# Mutating a minibinder against peptide deformylase

The target was bacterial peptide deformylase: MAVRKIVRFPDPILKTPTLKVDVIDRDIVKLVEDMFETMYHAEGVGLAANQIGEPLRIMVIDTSPKKESPPVKLVLINPELLEGQGSIKYREGCLSFPGLTVEVERYQKVRFRAMDLKGEIKEYELEGFPAIVFQHELDHLDGITFIDRVNGLKRRLALERYAKLQRQGTGG

The starting minibinder was: SVMDRMIRFARRALRRLGAREKLAELEAFDAAYRAGELDALRVMRFGVSILHHFEEHGTERDYKSFHRLYRRWHRLEERRREQ

Computed backbone of the complex, before any changes:
């Protein structure tokens, strides 16, 4: 188990769609373990594989640290959204945009299909915060980030704020 | 093919940029392509590597043009894998 480097916007891997996983082998299992370790180290609740430089269609979710009721811990391989219902606005953070939050509109409830680590394809339903997390990570796997989910003015302001945060934190 | 266009574009841009090490990586990639030794993951990693190079050292046009070819390759690869 290893903590991986989380890539930051505008790294091009965040803008590329991911490749579906055909075979779950030891390397995939190791990658999932590293994804959880990386996510926990960064105090996140979700992580997509391309956020650590792996262009594979895999996400992990664990809402336990945020005391969500009920807690959700999932490994989702090749996820596919089947249906979304309702609407909720939520101020999201992203591990690839340290310090930035953006208010995004998401489905309140989602139904989706994914393969687990055993290779079994299952259907899932999530609502509320876990549904928001799932949709955020699914976008990453499609090469979309949360700044792409808001209008052009809000997107420009978010990017300007992020650029300021980067100058203050890293010196550029 | 889209792969041929990707390699040709990247070669021209990397030569113009004087990117000797990245150009050597490209030529090794091209050799593997001609030998039929590439899988989809290797192509994706190559594509991301080239995009990263253009982000750091290239022009916006270098990045955008190569990115467009890469996304086209990805769409075609997805269709092929679904058959």
């Amino acid at each position: 188990m290893a903590v991986r480097k989380i890539v930051r916007f505008p790294d091009p891997i965040l803008k590329t769609p991911t490749l579906k996983v055909d075979v779950i082998d030891r390397d995939i299992v190791k990658l999932v373990e590293d994804m959880f370790e990386t996510m926990y180290h960064a105090e996140g609740v979700g992580l997509a594989a391309n956020q650590i430089g792996e262009p594979l269609r895999i996400m992990v979710i664990d809402t336990s640290p945020k005391k969500e009721s009920p807690p959700v811990k999932l490994v989702l391989i090749n996820p596919e959204l089947l249906e979304g219902q309702g609407s909720i606005k939520y101020r999201e953070g992203c591990l690839s945009f340290p310090g930035l939050t953006v208010e995004v509109e998401r489905y309140q409830k989602v139904r989706f299909r994914a393969m687990d680590l055993k290779g079994e394809i299952k259907e899932y339903e999530l609502e509320g915060f876990p549904a928001i997390v799932f949709q955020h990570e699914l976008d990453h796997l499609d090469g979309i980030t949360f700044i792409d989910r808001v209008n052009g003015l809000k997107r420009r302001l978010a990017l300007e704020r992020y650029a300021k945060l980067q100058r203050q934190g890293t010196g550029g | 093919s889209v792969m041929d266009r990707m390699i040709r574009f990247a070669r021209r841009a990397l030569r113009r940029l004087g990117a000797r090490e990245k150009l050597a990586e490209l030529e090794a990639f091209d050799a593997a392509y001609r030998a039929g030794e590439l899988d989809a993951l290797r192509v994706m990693r190559f594509g991301v590597s080239i995009l990263h190079h253009f982000e750091e050292h290239g022009t916006e046009r270098d990045y955008k043009s190569f990115h467009r070819l890469y996304r086209r390759w990805h769409r075609l690869e997805e269709r092929r894998r679904e058959q």

All structures and mutational effects described here came from computation, and none was measured at the bench.

## The binder's third and fourth helices

The first candidate changed binder Arg81 to Gln, in helix 4. The starting design, its parent, had no reliable predicted placement on the target, so the arginine had no assignable contacts. The mutation was computed to be unfavorable. The candidate's placement was uncertain too, leaving no structural explanation.

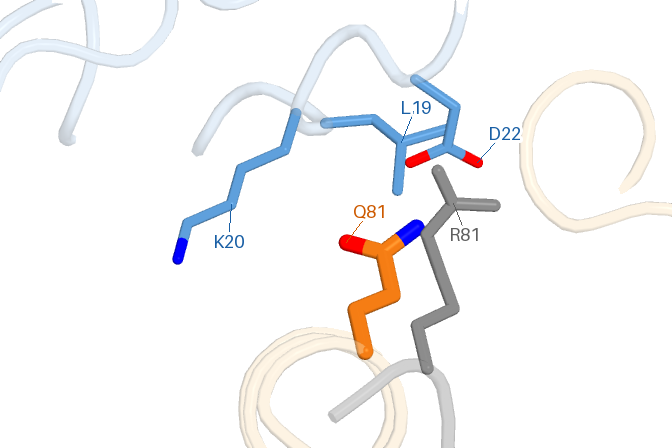
Arg81 to Gln near target Leu19, Lys20 and Asp22, with the old side chain gray, the new one orange and target residues blue. The close-ups each come from a single predicted structure, whose polar contacts are dashed; the text follows the consensus of the predictions, so the two can differ.

Next came Arg45 to Gln in helix 3, where the arginine's partners were equally unknown. This was computed to be unfavorable, and the binder still had no settled position from which to read a cause.

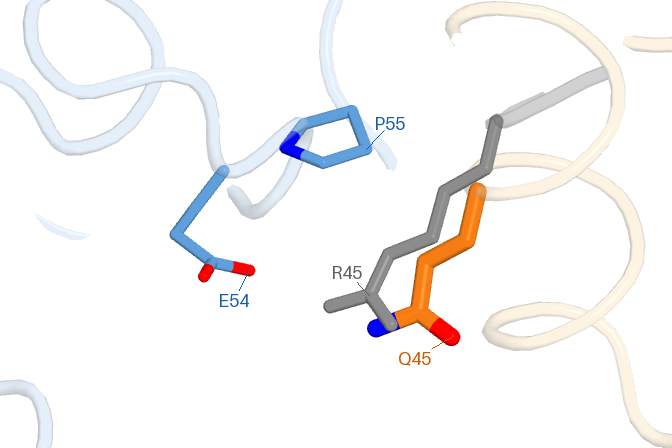
Arg45 to Gln near target Glu54 and Pro55.

His74 to Trp enlarged a ring in helix 4 that had no dependable contacts. The computed effect was unfavorable. The complex remained poorly defined, and the starting design stayed the parent.

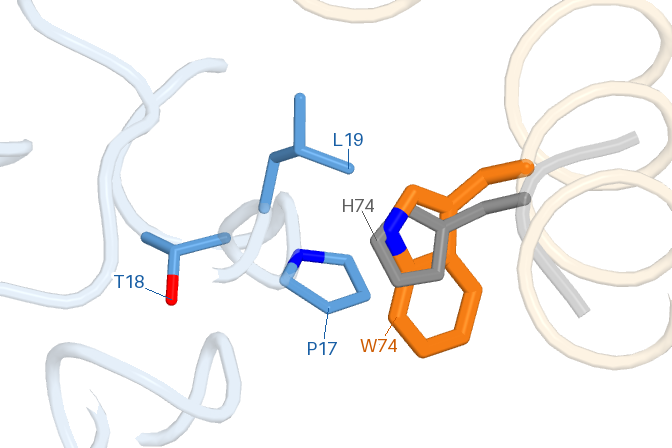
His74 to Trp near target Pro17, Thr18 and Leu19.

His52 to Arg replaced a helix 3 residue that also lacked known partners. It was computed to be strongly favorable, and the candidate became the parent. The binder now had a well-defined modelled position, with Arg52 forming a salt bridge to target Asp11 and lying against target Pro12. Arginine is longer than histidine and reliably positive, which probably let it anchor the helix at the acidic residue.

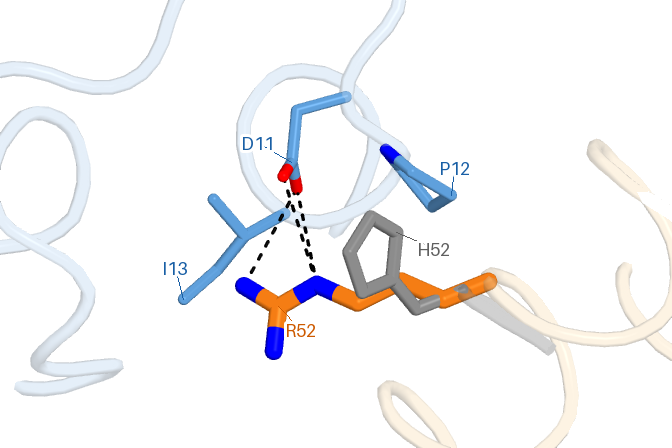
His52 to Arg beside target Asp11, Pro12 and Ile13.

Tyr70 to Leu, in helix 4, removed a ring that rested on target Thr16. This mutation was computed to be highly favorable and was carried forward. Leu70 only grazed Thr16, but contacts shifted elsewhere. Binder Arg45 and His67 gained packing on target Pro55 and Lys15, respectively, and binder Glu82 formed a salt bridge with target Lys20. Binder Met44 lost its packing on target Thr18, as did binder Arg81 on target Leu19. A smaller nonpolar side chain may have let both helices settle more comfortably.

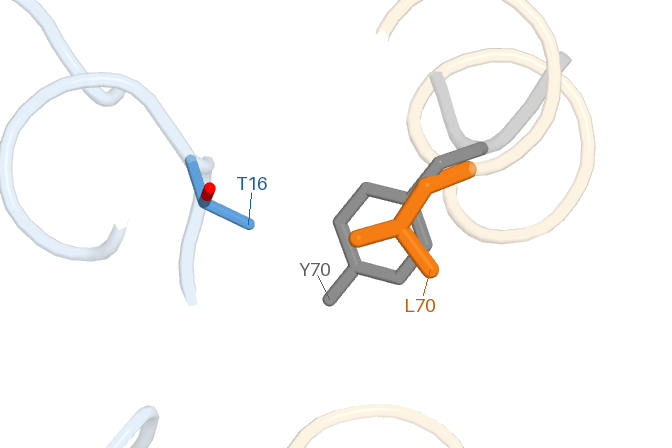
Tyr70 to Leu beside target Thr16.

## Along the target from Asp11 to Asp22

Arg81 to Gln was tried again in this parent, where the arginine hydrogen-bonded to the backbone of target Lys20 and formed a salt bridge with target Asp22. The computed effect was neutral, and the parent was retained. Gln81 scarcely reached either residue and the bridge from binder Glu82 to Lys20 disappeared, while binder Trp73 gained packing on target Leu19. Either that packing compensated, or these polar links near the binder's end were worth little.

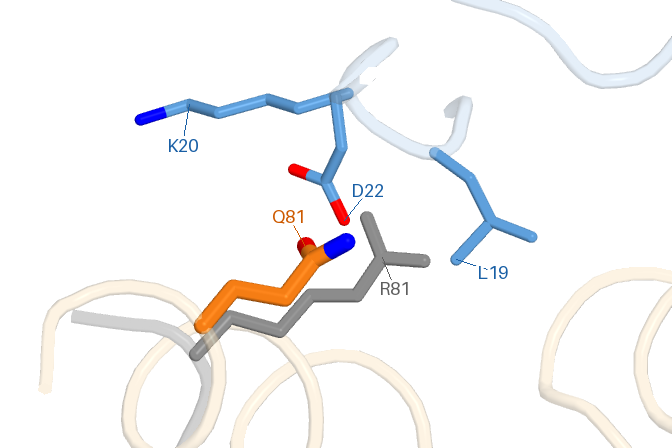
Arg81 to Gln beside target Leu19, Lys20 and Asp22.

Arg52 to Ala cut back the side chain that paired with target Asp11 and leaned on target Pro12. It was computed to be unfavorable. Alanine lost the salt bridge and only brushed Pro12, suggesting that arginine's charge and reach were useful here.

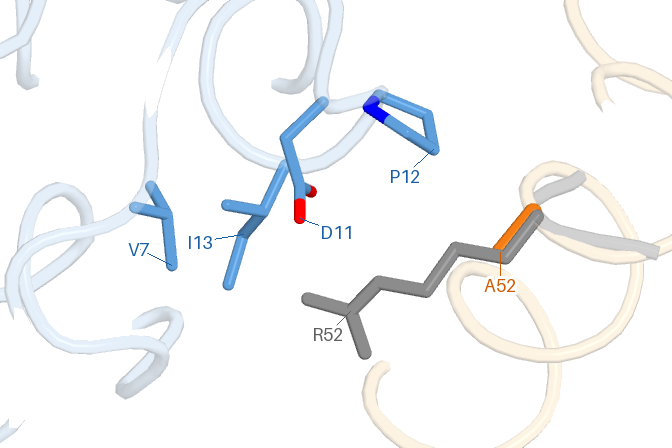
Arg52 to Ala near target Val7, Asp11, Pro12 and Ile13.

In helix 3, Met44 to Trp replaced a flexible side chain nestled against target Leu19 and Pro55. The result was computed to be strongly unfavorable. Tryptophan kept both contacts, added packing on target Ile13 and Thr16, and hydrogen-bonded to the backbone of target Pro17. Binder Val48, Arg52 and Tyr63 also gained contacts. However, binder Ala40 came away from Leu19, and binder Arg45 lost both its salt bridge to target Glu54 and its packing on Pro55. The bulky ring probably displaced the helix at a cost that the added contacts could not repay.

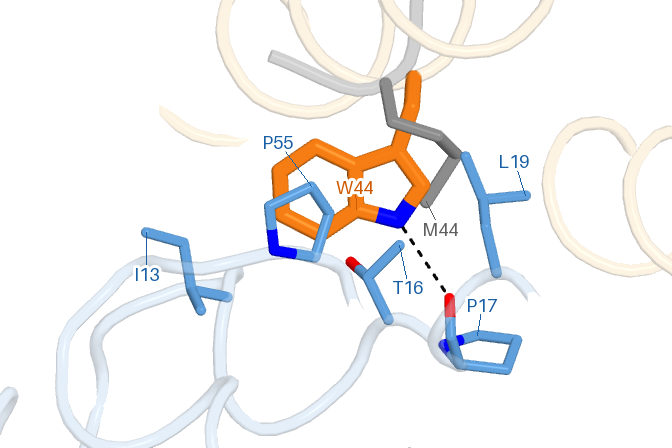
Met44 to Trp among target Ile13, Thr16, Pro17, Leu19 and Pro55.

Glu78 to Ile altered a helix 4 residue that lay against target Lys20. This was computed to be very unfavorable. Isoleucine made no lasting target contact, and binder Glu82 lost its bridge to Lys20. That bridge had vanished earlier without a net penalty, so the likelier cause was the loss of an acidic side chain beside the positive lysine.

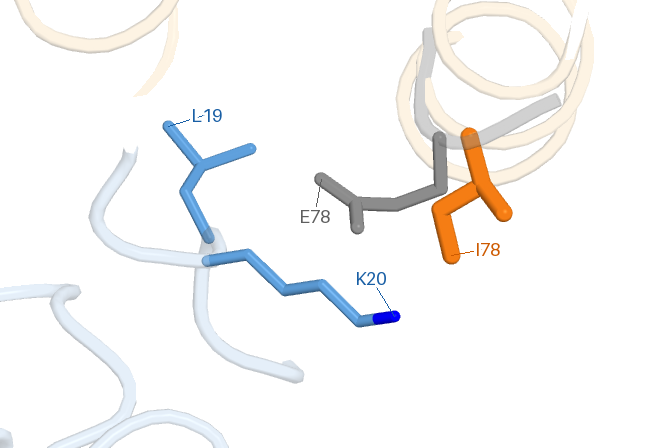
Glu78 to Ile near target Leu19 and Lys20.

Next door, Glu77 to Gln removed the charge from a residue in only glancing contact with target Leu19. The mutation was computed to be neutral and was not kept. Glutamine made the same faint contact, while binder Trp73 and Arg81 gained packing on target Leu19 and Lys20, respectively. With no charged target partner, this glutamate apparently had little to lose.

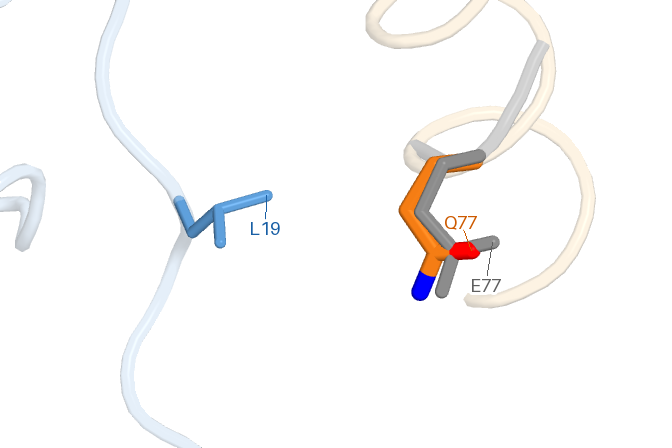
Glu77 to Gln near target Leu19.

## Around target Thr16, Leu19 and Pro55

Leu70 to Glu introduced a charge where leucine just skimmed target Thr16. The computed effect was strongly unfavorable. Glutamate touched Thr16 just as lightly, and binder Arg71 lost its hydrogen bond to the backbone of target Lys15. The acid may have been poorly solvated here, or may have drawn the neighboring arginine away.

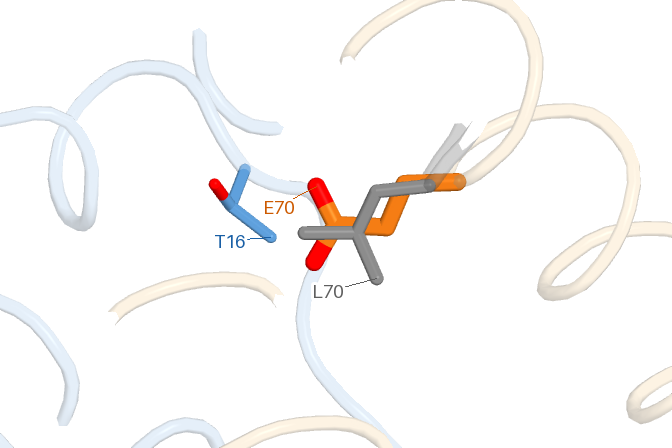
Leu70 to Glu beside target Thr16.

Leu41 to Met, in helix 3, exchanged a side chain packed against target Leu19, Pro55 and Leu56. It was computed to make little difference, so leucine stayed. Methionine kept all three contacts, suggesting that this greasy patch accepted either medium-sized hydrophobic residue.

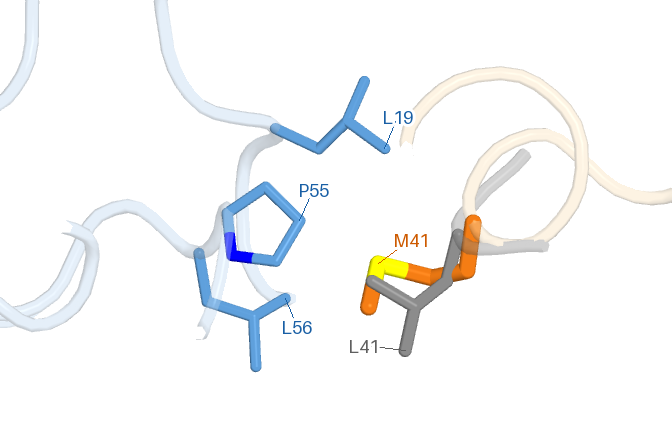
Leu41 to Met beside target Leu19, Pro55 and Leu56.

His53 to Phe changed a helix 3 residue with no persistent target contact. This too was computed to be neutral and was set aside. Binder His74 picked up packing on target Leu19, but the phenylalanine itself found no partner, which probably explained the lack of effect.

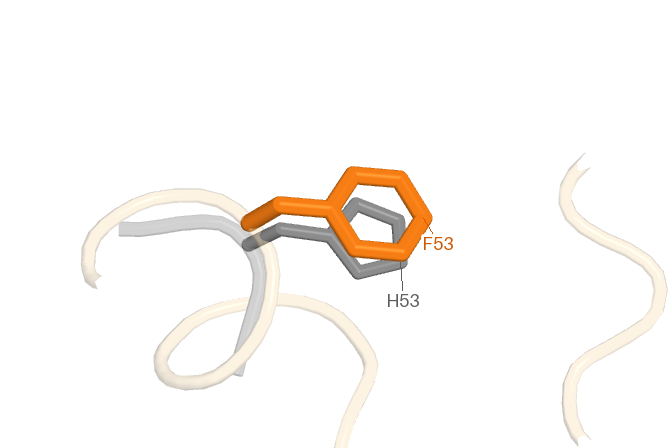
His53 to Phe, with no target residue close enough to show.

## The Pro10 loop and the margins of the interface

Glu55 to Gln modified a helix 3 residue that hardly reached target Pro10. The mutation was computed to be favorable, giving a new parent. Gln55 hydrogen-bonded to the Pro10 backbone and packed against target Pro10 and Pro12. Its amide can donate a hydrogen bond to a backbone carbonyl, which charged glutamate cannot. Removing a negative charge near target Asp11 may also have helped.

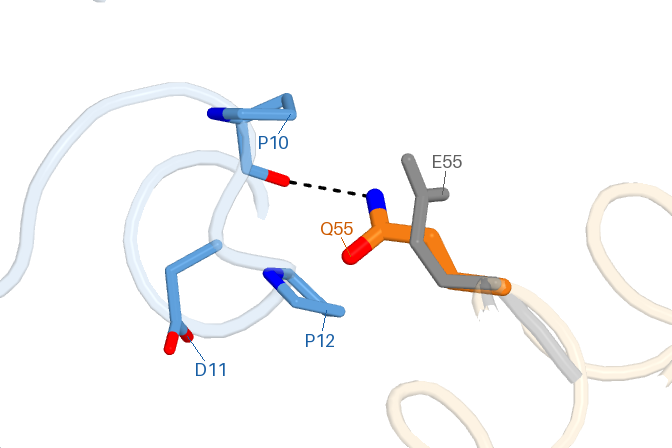
Glu55 to Gln beside target Pro10, Asp11 and Pro12.

Arg81 to Gln was then made in the new parent, whose arginine still engaged the target's Lys20 backbone and Asp22 side chain. The computed outcome was neutral, and arginine stayed. Glutamine barely met either partner, while binder Met44 and Trp73 gained packing on target Thr16 and Leu19, respectively. Once the binder was well placed, the arginine's links appeared replaceable.

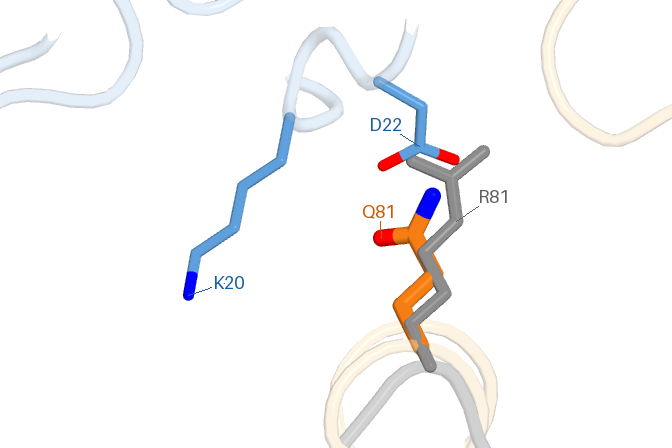
Arg81 to Gln beside target Lys20 and Asp22.

Arg52 to Tyr put an aromatic ring in place of the side chain that bridged to target Asp11 and covered target Pro12. It was computed to be highly unfavorable. Tyrosine packed on both residues and hydrogen-bonded to Asp11, but offered no charge. Taken with histidine and alanine, this suggested that the site suited a long, flexible cation and accommodated rings poorly.

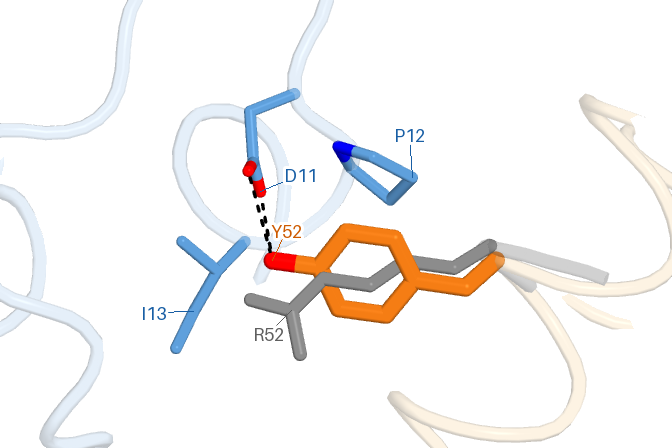
Arg52 to Tyr beside target Asp11, Pro12 and Ile13.

Ser65 to Thr added a methyl group to a helix 4 residue without stable target contacts. The change was computed to be neutral and was not adopted. Threonine also stayed clear of the target, so it probably had little opportunity to matter.

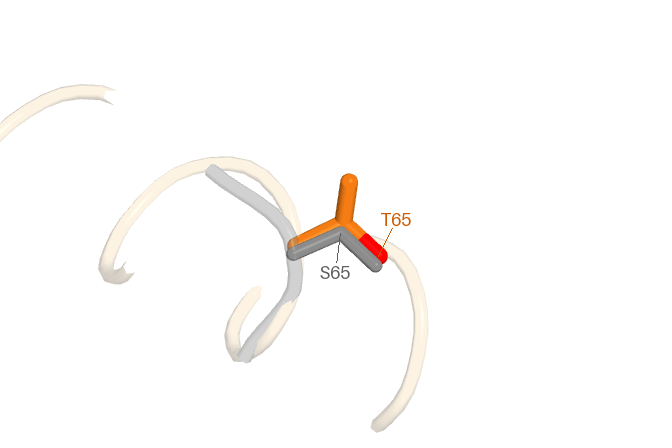
Ser65 to Thr, with no target residue near enough to draw.

## The interface as a whole

The best design combined His52 to Arg, Tyr70 to Leu and Glu55 to Gln. It was computed to be far more favorable than the start, with a confidently predicted interface.

Its sequence was: SVMDRMIRFARRALRRLGAREKLAELEAFDAAYRAGELDALRVMRFGVSILRHFQEHGTERDYKSFHRLLRRWHRLEERRREQ

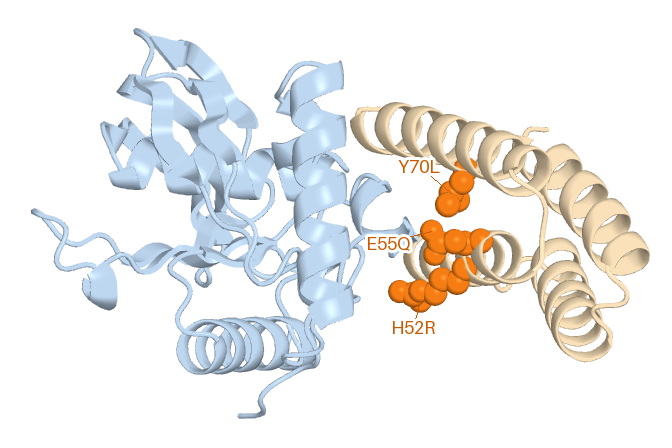
The final complex, with the target pale blue, the binder pale orange and the side chains that differ from the start as orange spheres.

On binder helix 3, the predictions favored a long positive side chain at 52 for target Asp11 and a neutral hydrogen-bond donor at 55 for the target Pro10 backbone. They also favored medium-sized hydrophobic residues at 41 and 44, against target Leu19 and Pro55. Binder Ala40, Val48 and Leu51 extended the packing over target Leu19, Ile13 and Pro12, respectively, and binder Arg45 paired with target Glu54.

On helix 4, binder Tyr63 rested on target Pro12, while binder His67, Arg71 and His74 hydrogen-bonded to the target backbone at Lys15 and Thr18. These roles were modelled but not probed by mutation in a well-placed parent. The predictions favored a modest nonpolar residue at binder position 70. They also preferred glutamate to isoleucine at 78, although its contact with target Lys20 was not a steady feature of the final model. Binder positions 53, 65, 77 and, in a well-placed parent, 81 tolerated the substitutions tried.

The choices to avoid, by these predictions, were a bulky ring at binder position 44, a ring or very short side chain at 52, tyrosine or an acid at 70, and a branched hydrophobic residue at 78.